This post follows one small designed protein through a series of edits and asks what each says about the surface it was meant to grip. The target is a DUF6455 family protein from Rhodospirillales, a group of bacteria. The binder is a 77-residue minibinder.

Every structure here is a computed model, and every binding outcome is a prediction from such models, not a measurement.

Target sequence: MDHKTALNQAPPKEMAAMMLTIAVDPEKMATDWGRVQLQHAVRRCHGCSALYTCRYWLGDAHRNPRAFREFCPNAGLLERFRGDRRGKARQTVGS

Starting binder sequence: SKSLKEQIIDLYMTFMKVIFEAMMLEEELETEELLEELEKKGKKKLKKRIAAAEPEIKKLIKMMKKMQKEYLEEQAN

Co-folded model of the target and the binder:
Amino acid sequence: MDHKTALNQAPPKEMAAMMLTIAVDPEKMATDWGRVQLQHAVRRCHGCSALYTCRYWLGDAHRNPRAFREFCPNAGLLERFRGDRRGKARQTVGS
Amino acid sequence: SKSLKEQIIDLYMTFMKVIFEAMMLEEELETEELLEELEKKGKKKLKKRIAAAEPEIKKLIKMMKKMQKEYLEEQAN
């Protein structure tokens, strides 16, 4: 695959760090819908104007776990990728 | 030398790169099917690469879940 295409779609390290921090479920990201949304999410993150806020929040051990919703352009999407907080995921991938 | 946190971040990035490559190969296959003259050789190569992506994605998911669980246990002391 052409390296030029990969550069335009390269996931930012901050986006991956956010996914780890909020504990996303990679199975939800691998659905057909999720894969398309990931591509859009990477583009939104590359255009994000809140990079320093994001990096500071990600590095803050005492961070408010809800504050990313106020600055992250992907907050709503990433929330949809989180697992069930009380058990295993209930979402049906095929729907 | 890489920390567990850094290794997991790298896995998330690799996971997304593999998905994006598979999506691009699917688009290329659609183009190859529209360009009948180049269909035979290029289509076979693209189908083989697309077929290889799904087991790789599943393998990455398993690794990401395992390492995420280990990381969360470290955070819980």

The site is mostly greasy. Target helices offer L7, A16, A17, M19, L20, M29, A30, V36 and V42, while loops add P11, P12, A23 and V24. Charge sits around it: K4, K13 and R35 are positive, D25 and E27 negative.

In the starting model, the binder's helix 1 did most of the work. I8 and I9 lay against L20 and A17, Y12 and F15 covered the stretch from A16 to A30, and M16, F20 and M23 reached P11, R35, L38 and V42. Helix 3 helped from the side: E54 paired with R35, K65 with E27, and Q68 hydrogen-bonded to the backbone of V24.

Each trial was compared with the reference, meaning the best design so far. An edit was carried forward only if it was predicted to beat the reference.

## Trial 1: I8V + Y12W + F15I

I8V + Y12W + F15I was scored against the starting design. Predicted verdict: neutral, so the reference stayed. All three positions are on helix 1. V8 still touched the target's L20. W12 kept Y12's contacts with A16, M19, V24 and M29 and added L20 and P26. I15, however, lost F15's packing on P26 and A30 and only grazed M29. The larger aromatic at 12 may have offset the smaller side chain at 15.

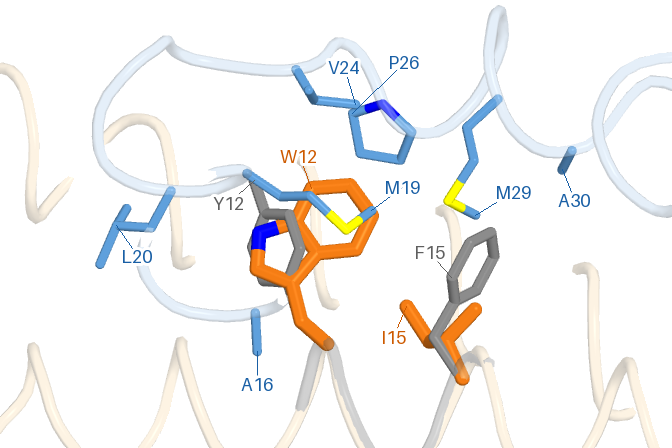
Close-up of Y12W and F15I, with the old side chains in gray, the new ones in orange and target residues including A16, L20, P26 and M29 in blue. The close-ups each come from a single predicted structure, whose polar contacts are dashed; the text goes by what most predictions agree on, which may be fewer bonds.

## Trial 2: F15H + K17R + E21D

Where F15H + K17R + E21D was made, the binder's predicted affinity was preserved, and the reference stayed. H15 held P26 and M29 and hydrogen-bonded to the backbone of P26, but gave up A30. R17 had less hold on P11 than K17 did, and position 21 faced no target residue before or after. Elsewhere, E54 lost its salt bridge with R35, while Y12 gained a hydrogen bond to the backbone of V24. Gains and losses plausibly cancelled.

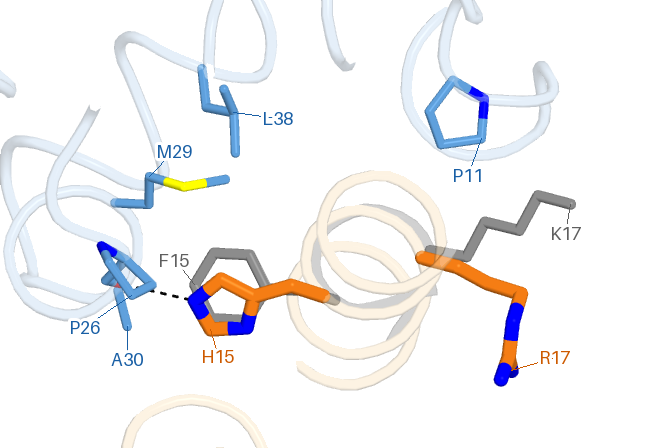
Close-up of F15H and K17R, with target residues P11, P26, M29, A30 and L38.

## Trial 3: L46T

With L46T in place, the reference was only matched as a predicted binder of the target, so it stayed. L46 sits on the binder's helix 3 and made no steady contact with the target. The model could not place T46 reliably. Swapping a greasy side chain for a small polar one probably mattered little to binding because the position lies away from the interface.

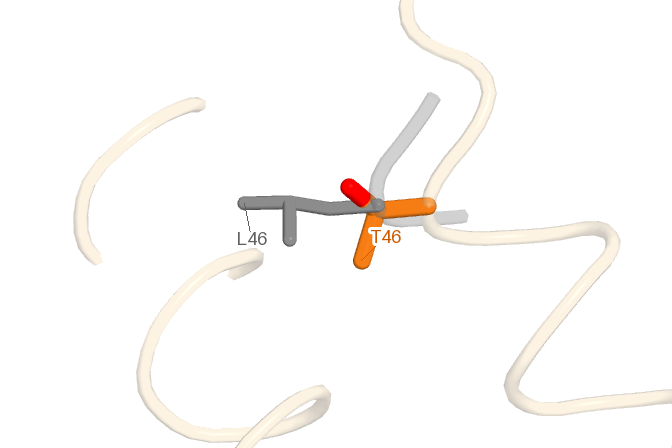
Close-up of L46T, where no target residue is near enough to be drawn.

## Trial 4: I8V

The way I see it, I8V was a gain for binding, as predicted, and V8 entered the reference. Both I8 and V8 packed on the target's L20, so the direct contact hardly explains the result. Around it, Y12 gained a hydrogen bond to the backbone of V24, and M13 now reached P12 and A16. Valine is slightly smaller, which may have let its neighbors settle closer.

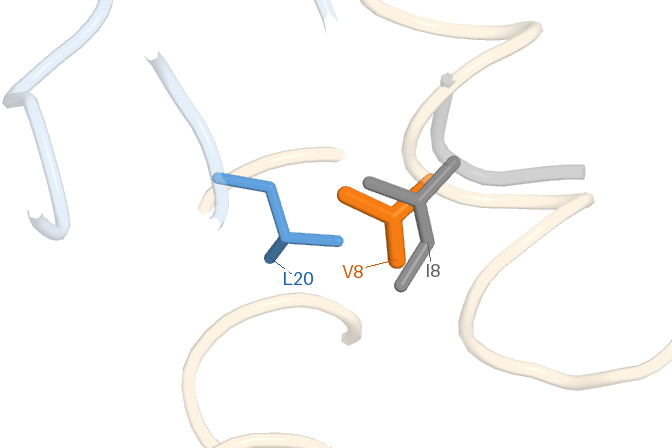
Close-up of I8V beside the target's L20.

## Trial 5: V8L

V8L was scored next. Predicted verdict: loss, and V8 stayed. V8 had rested on L20, but the model gave L8 no dependable position. Leucine is just as greasy but bulkier, so size, not polarity, is the likelier problem. That fits the previous trial, where isoleucine also trailed valine.

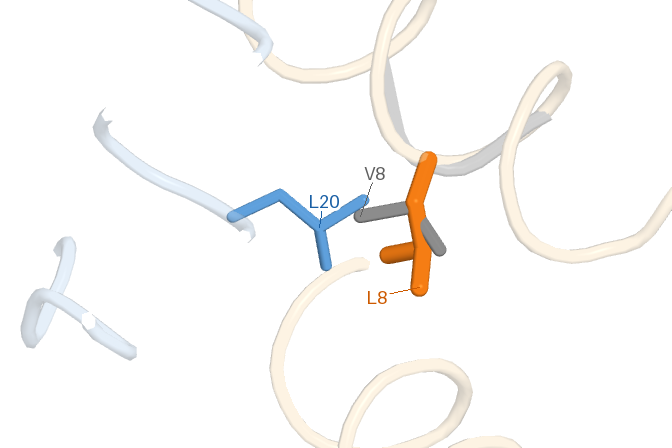
Close-up of V8L beside the target's L20.

## Trial 6: K5R

Where K5R was made, the binder's predicted affinity climbed, and R5 joined the reference. K5, near the start of helix 1, had only a light touch on L20 and L58. R5 touched the same two residues just as lightly, plus A17. The positive charge was kept and the side chain grew longer, which may have helped it reach, but such faint contacts don't really account for the gain.

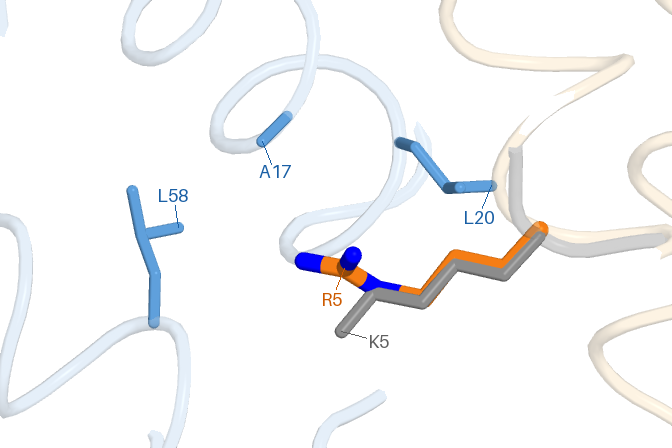
Close-up of K5R near target residues A17, L20 and L58.

## Trial 7: E21D

With E21D, the reference was outperformed as a predicted binder of the target, so D21 was carried forward. This helix 1 position touched nothing steadily on the target, either as E21 or as D21. The negative charge was kept on a shorter side chain. The contacts offer no explanation for the gain.

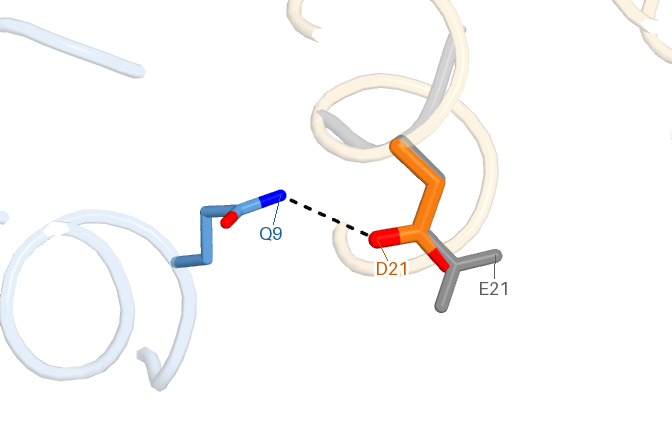
Close-up of E21D, with the target's Q9 drawn nearby.

## Trial 8: M13T

The way I see it, M13T was a predicted loss for binding, and M13 stayed. M13 had covered P11, P12, K13 and A16 on the target. T13 kept only weak touches on P11 and A16. M16, M23 and M24 picked up M15, L7 and N8 respectively, evidently without making up the difference. Threonine is shorter and more polar, a poor replacement for a long greasy side chain here.

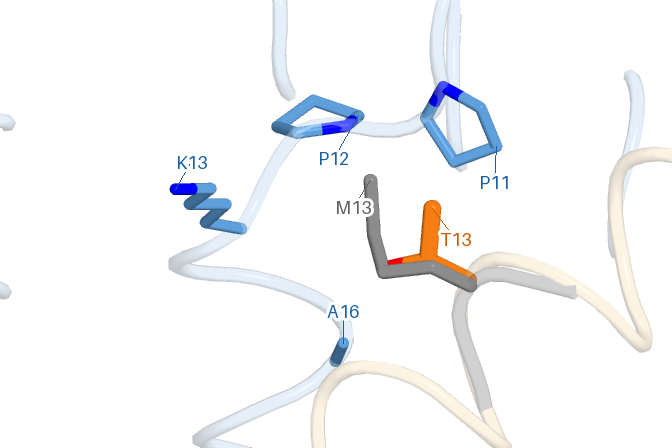
Close-up of M13T at target residues P11, P12, K13 and A16.

## Trial 9: F20Y

F20Y was scored against the reference. Predicted verdict: a large loss, so F20 stayed. F20 had packed on the target's L38, Q39 and V42, whereas Y20 had no settled position in the model. The two side chains differ by a single hydroxyl, so its polarity, or the room it needs, is the likely problem in this largely greasy spot.

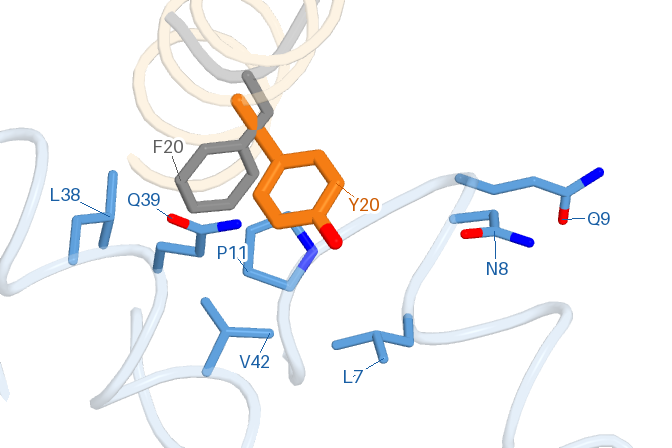
Close-up of F20Y, with target residues including L7, L38, Q39 and V42.

## Trial 10: M16V + I61Y

Where M16V + I61Y was made, the binder's predicted affinity slipped badly, and the reference stayed. On helix 1, V16 kept P11 and L38 but lost M16's contacts with A16 and M19. On helix 3, Y61 kept I61's hold on P26 and E27 and added A30. M13 also let go of P12 and A16, and L72 let go of A23. The shorter side chain at 16 is a plausible culprit, but the two edits were not separated.

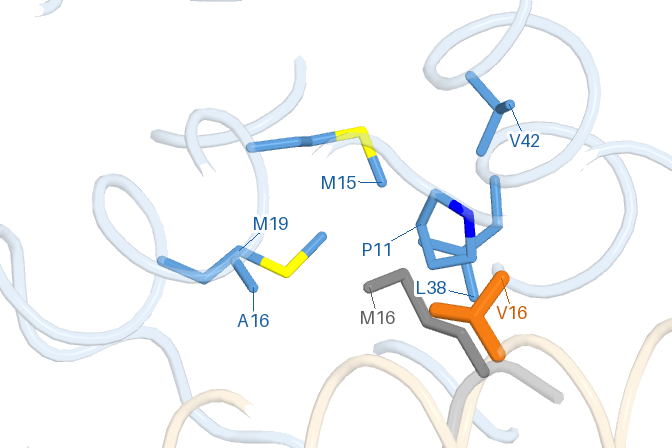
Close-up of M16V, with target residues P11, M15, A16, M19, L38 and V42.

## Trial 11: Y12I + F15V

With Y12I + F15V, the reference remained by far the better predicted binder of the target. Y12 had spanned A16, M19, L20, V24 and M29, with a hydrogen bond to the backbone of V24, and F15 had covered P26, M29 and A30. Neither I12 nor V15 could be placed with confidence. Removing two aromatics at once probably left too little surface to fill the site, though this trial can't say which mattered more.

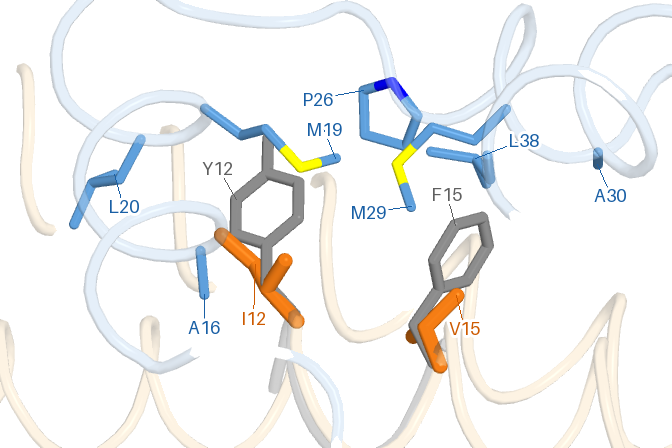
Close-up of Y12I and F15V, with target residues including A16, M19, L20, P26 and M29.

## Trial 12: E27L + M64I

The way I see it, E27L + M64I was a gain for binding, as predicted, and both edits were carried forward. E27, late in helix 1, had no steady partner on the target, while L27 lightly touched L7. On helix 3, I64 held P26 just as M64 had. Q68 also gained A23. Trading a charge for a greasy side chain near L7 may have helped, but the credit can't be split.

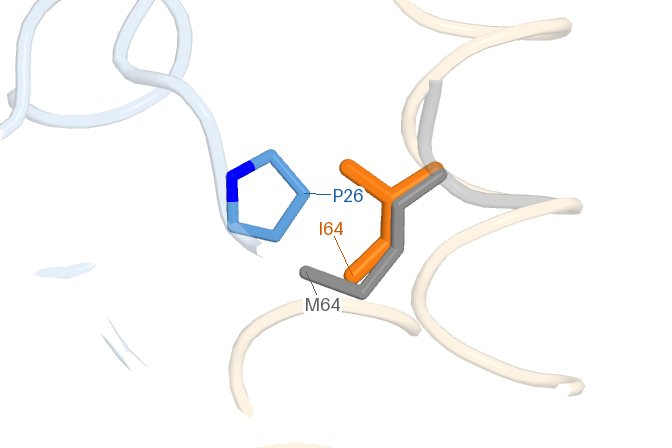
Close-up of M64I beside the target's P26.

## Trial 13: Y12V

Y12V was scored alone. Predicted verdict: a large loss, and Y12 stayed. V12 kept only A16 from Y12's broad set of contacts, losing M19, L20, V24, M29 and the hydrogen bond. K65's salt bridge with D25 and Q68's packing on A23 went too. Valine is probably too small to span this patch.

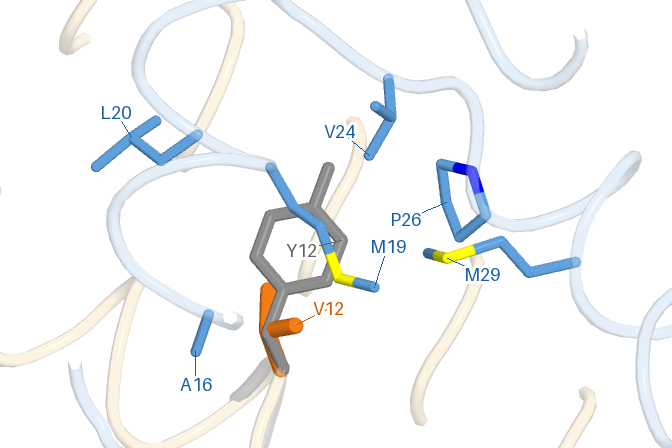
Close-up of Y12V, with target residues A16, M19, L20, V24, P26 and M29.

## Trial 14: Y12F + M24Y

Where Y12F + M24Y was made, the binder's predicted affinity was preserved, and the reference stayed. F12 kept A16, M19, L20 and M29 and added P26, but lost V24, both the packing and the hydrogen bond. Y24 exchanged M24's contact with L7 for one with N8. Q68 gained a hydrogen bond to the backbone of M19, while K65 lost D25. Keeping an aromatic ring at 12 probably saved most of the packing.

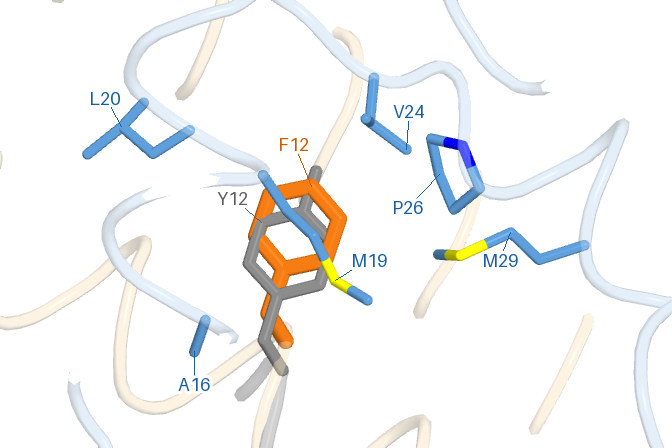
Close-up of Y12F from the paired edit, with target residues A16, M19, L20, V24, P26 and M29.

## Trial 15: Y12F

With Y12F alone, the reference was again much the better predicted binder of the target, so Y12 stayed. F12 still packed on A16, M19, L20 and M29, and Q68 again gained the backbone of M19. What went missing was V24. Losing the hydroxyl and its hydrogen bond may have hurt, but the contacts don't show why this fared so much worse than the previous pair.

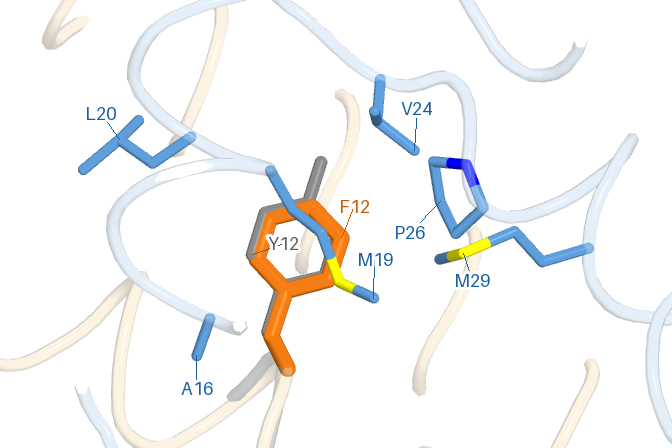
Close-up of Y12F made alone, with target residues A16, M19, L20, V24, P26 and M29.

## Trial 16: Y12F + F15I + T31D

The way I see it, Y12F + F15I + T31D was a predicted gain for binding, and all three edits entered the reference. This time F12 kept all of Y12's packing, V24 included, losing only the hydrogen bond. I15 held M29 but released P26 and A30, and I19 picked up A30. D31, in a loop, met no target residue. Q68 bonded to the backbone of M19, and K65 lost D25. The smaller I15 may suit F12 better, but the trial doesn't isolate that.

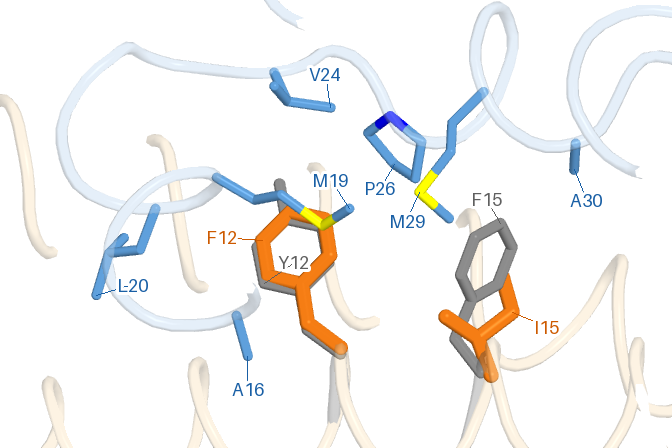
Close-up of Y12F and F15I, with target residues including A16, L20, V24, M29 and A30.

## Trial 17: L38I

L38I, in a loop of the binder, was scored next. Predicted verdict: a large loss, and the binder's L38 stayed. Neither L38 nor I38 made steady contact with the target, so the interface offers no explanation. An effect on the binder's own fold is possible, but the contacts can't show it.

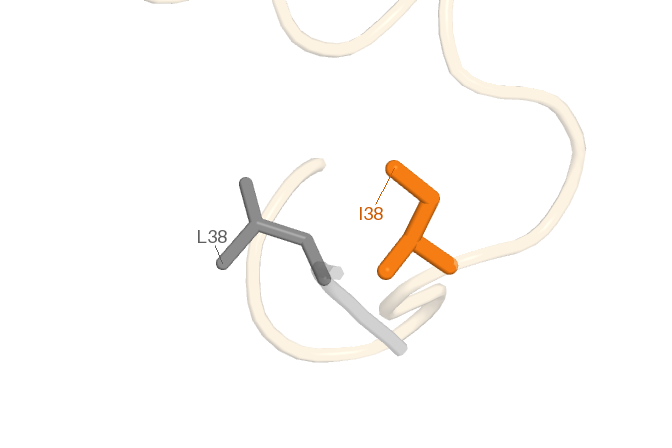
Close-up of L38I, with the old binder laid onto the new pose and no target residue near enough to be drawn.

## Trial 18: T14A + M24Y

Where T14A + M24Y was made, the binder's predicted affinity was preserved, and the reference stayed. Position 14 had no steady contact with the target before or after. Y24 kept M24's packing on K4 and L7 and added N8. L27 also gained L7, and D31 formed a salt bridge with K4. The extra contacts brought no predicted benefit, perhaps because M24 already served this edge well.

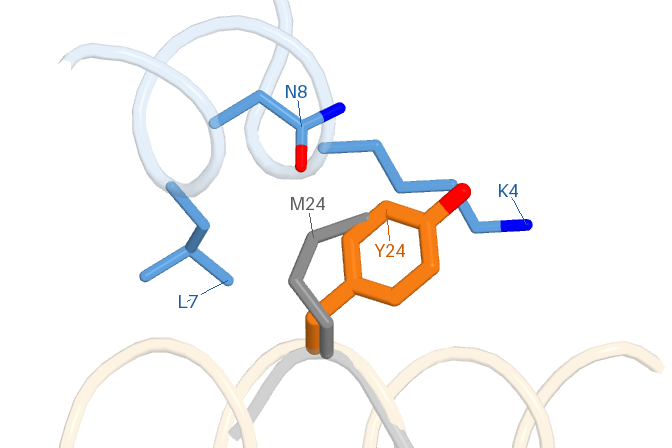
Close-up of M24Y, with target residues K4, L7 and N8.

## Trial 19: E28I + M63I

With E28I + M63I, the reference was merely matched as a predicted binder of the target, so it stayed. Neither position, one on helix 1 and the other on helix 3, had a steady target contact with either side chain. F20 and M23 both lost L7. Adding greasy surface where it meets nothing on the target probably had little to offer.

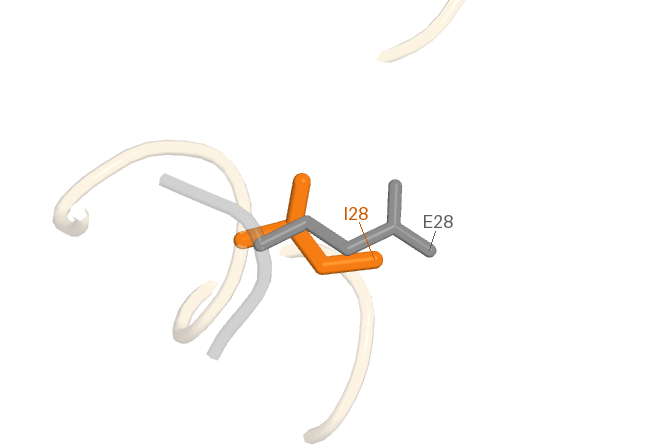
Close-up of E28I, where no target residue is near enough to be drawn.

## The final design

The best design was the one reached in trial 16. It carries K5R, I8V, Y12F, F15I, E21D, E27L, T31D and M64I, and is predicted to bind far better than the starting design.

Final binder sequence: SKSLREQVIDLFMTIMKVIFDAMMLELELEDEELLEELEKKGKKKLKKRIAAAEPEIKKLIKMIKKMQKEYLEEQAN

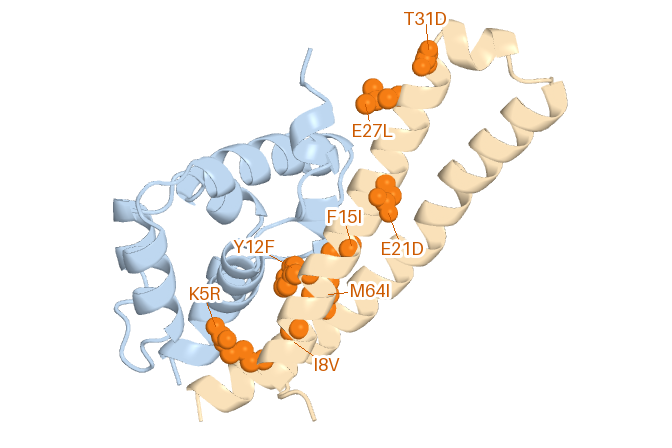
The whole final complex, with the target in pale blue, the binder in pale orange and the side chains that differ from the start as orange spheres.

## What this target wants from a binder

The predictions favor a greasy helix 1 with side chains sized to their places. Position 8 wants valine against L20, as both isoleucine and leucine did worse. Position 12 wants an aromatic ring across A16, M19, L20 and M29. Valine failed there, and isoleucine failed in a pair. The choice between tyrosine and phenylalanine depended on the accompanying edits: F12 lost badly alone but was part of a winning set with I15 and D31.

Position 13 favors a long, greasy methionine over threonine, and position 20 favors phenylalanine against L38, Q39 and V42, without tyrosine's hydroxyl. M16 is probably worth keeping for its reach from P11 to M19, though it was tested only alongside I61Y. Position 15 is more tolerant, but its edits always came in company.

On helix 3, the final model keeps I61 and I64 on P26, pairs E54 with R35 and K65 with E27, and has Q68 hydrogen-bonding to the backbones of M19 and V24. These look like useful polar supports around a greasy core, although none of the three polar residues was itself edited.

The things to avoid are shrinking the central side chains, adding polarity at positions 13 or 20, and assuming that a residue away from the interface is free to change. Binder L38 touched nothing on the target, yet changing it was predicted to cost a great deal.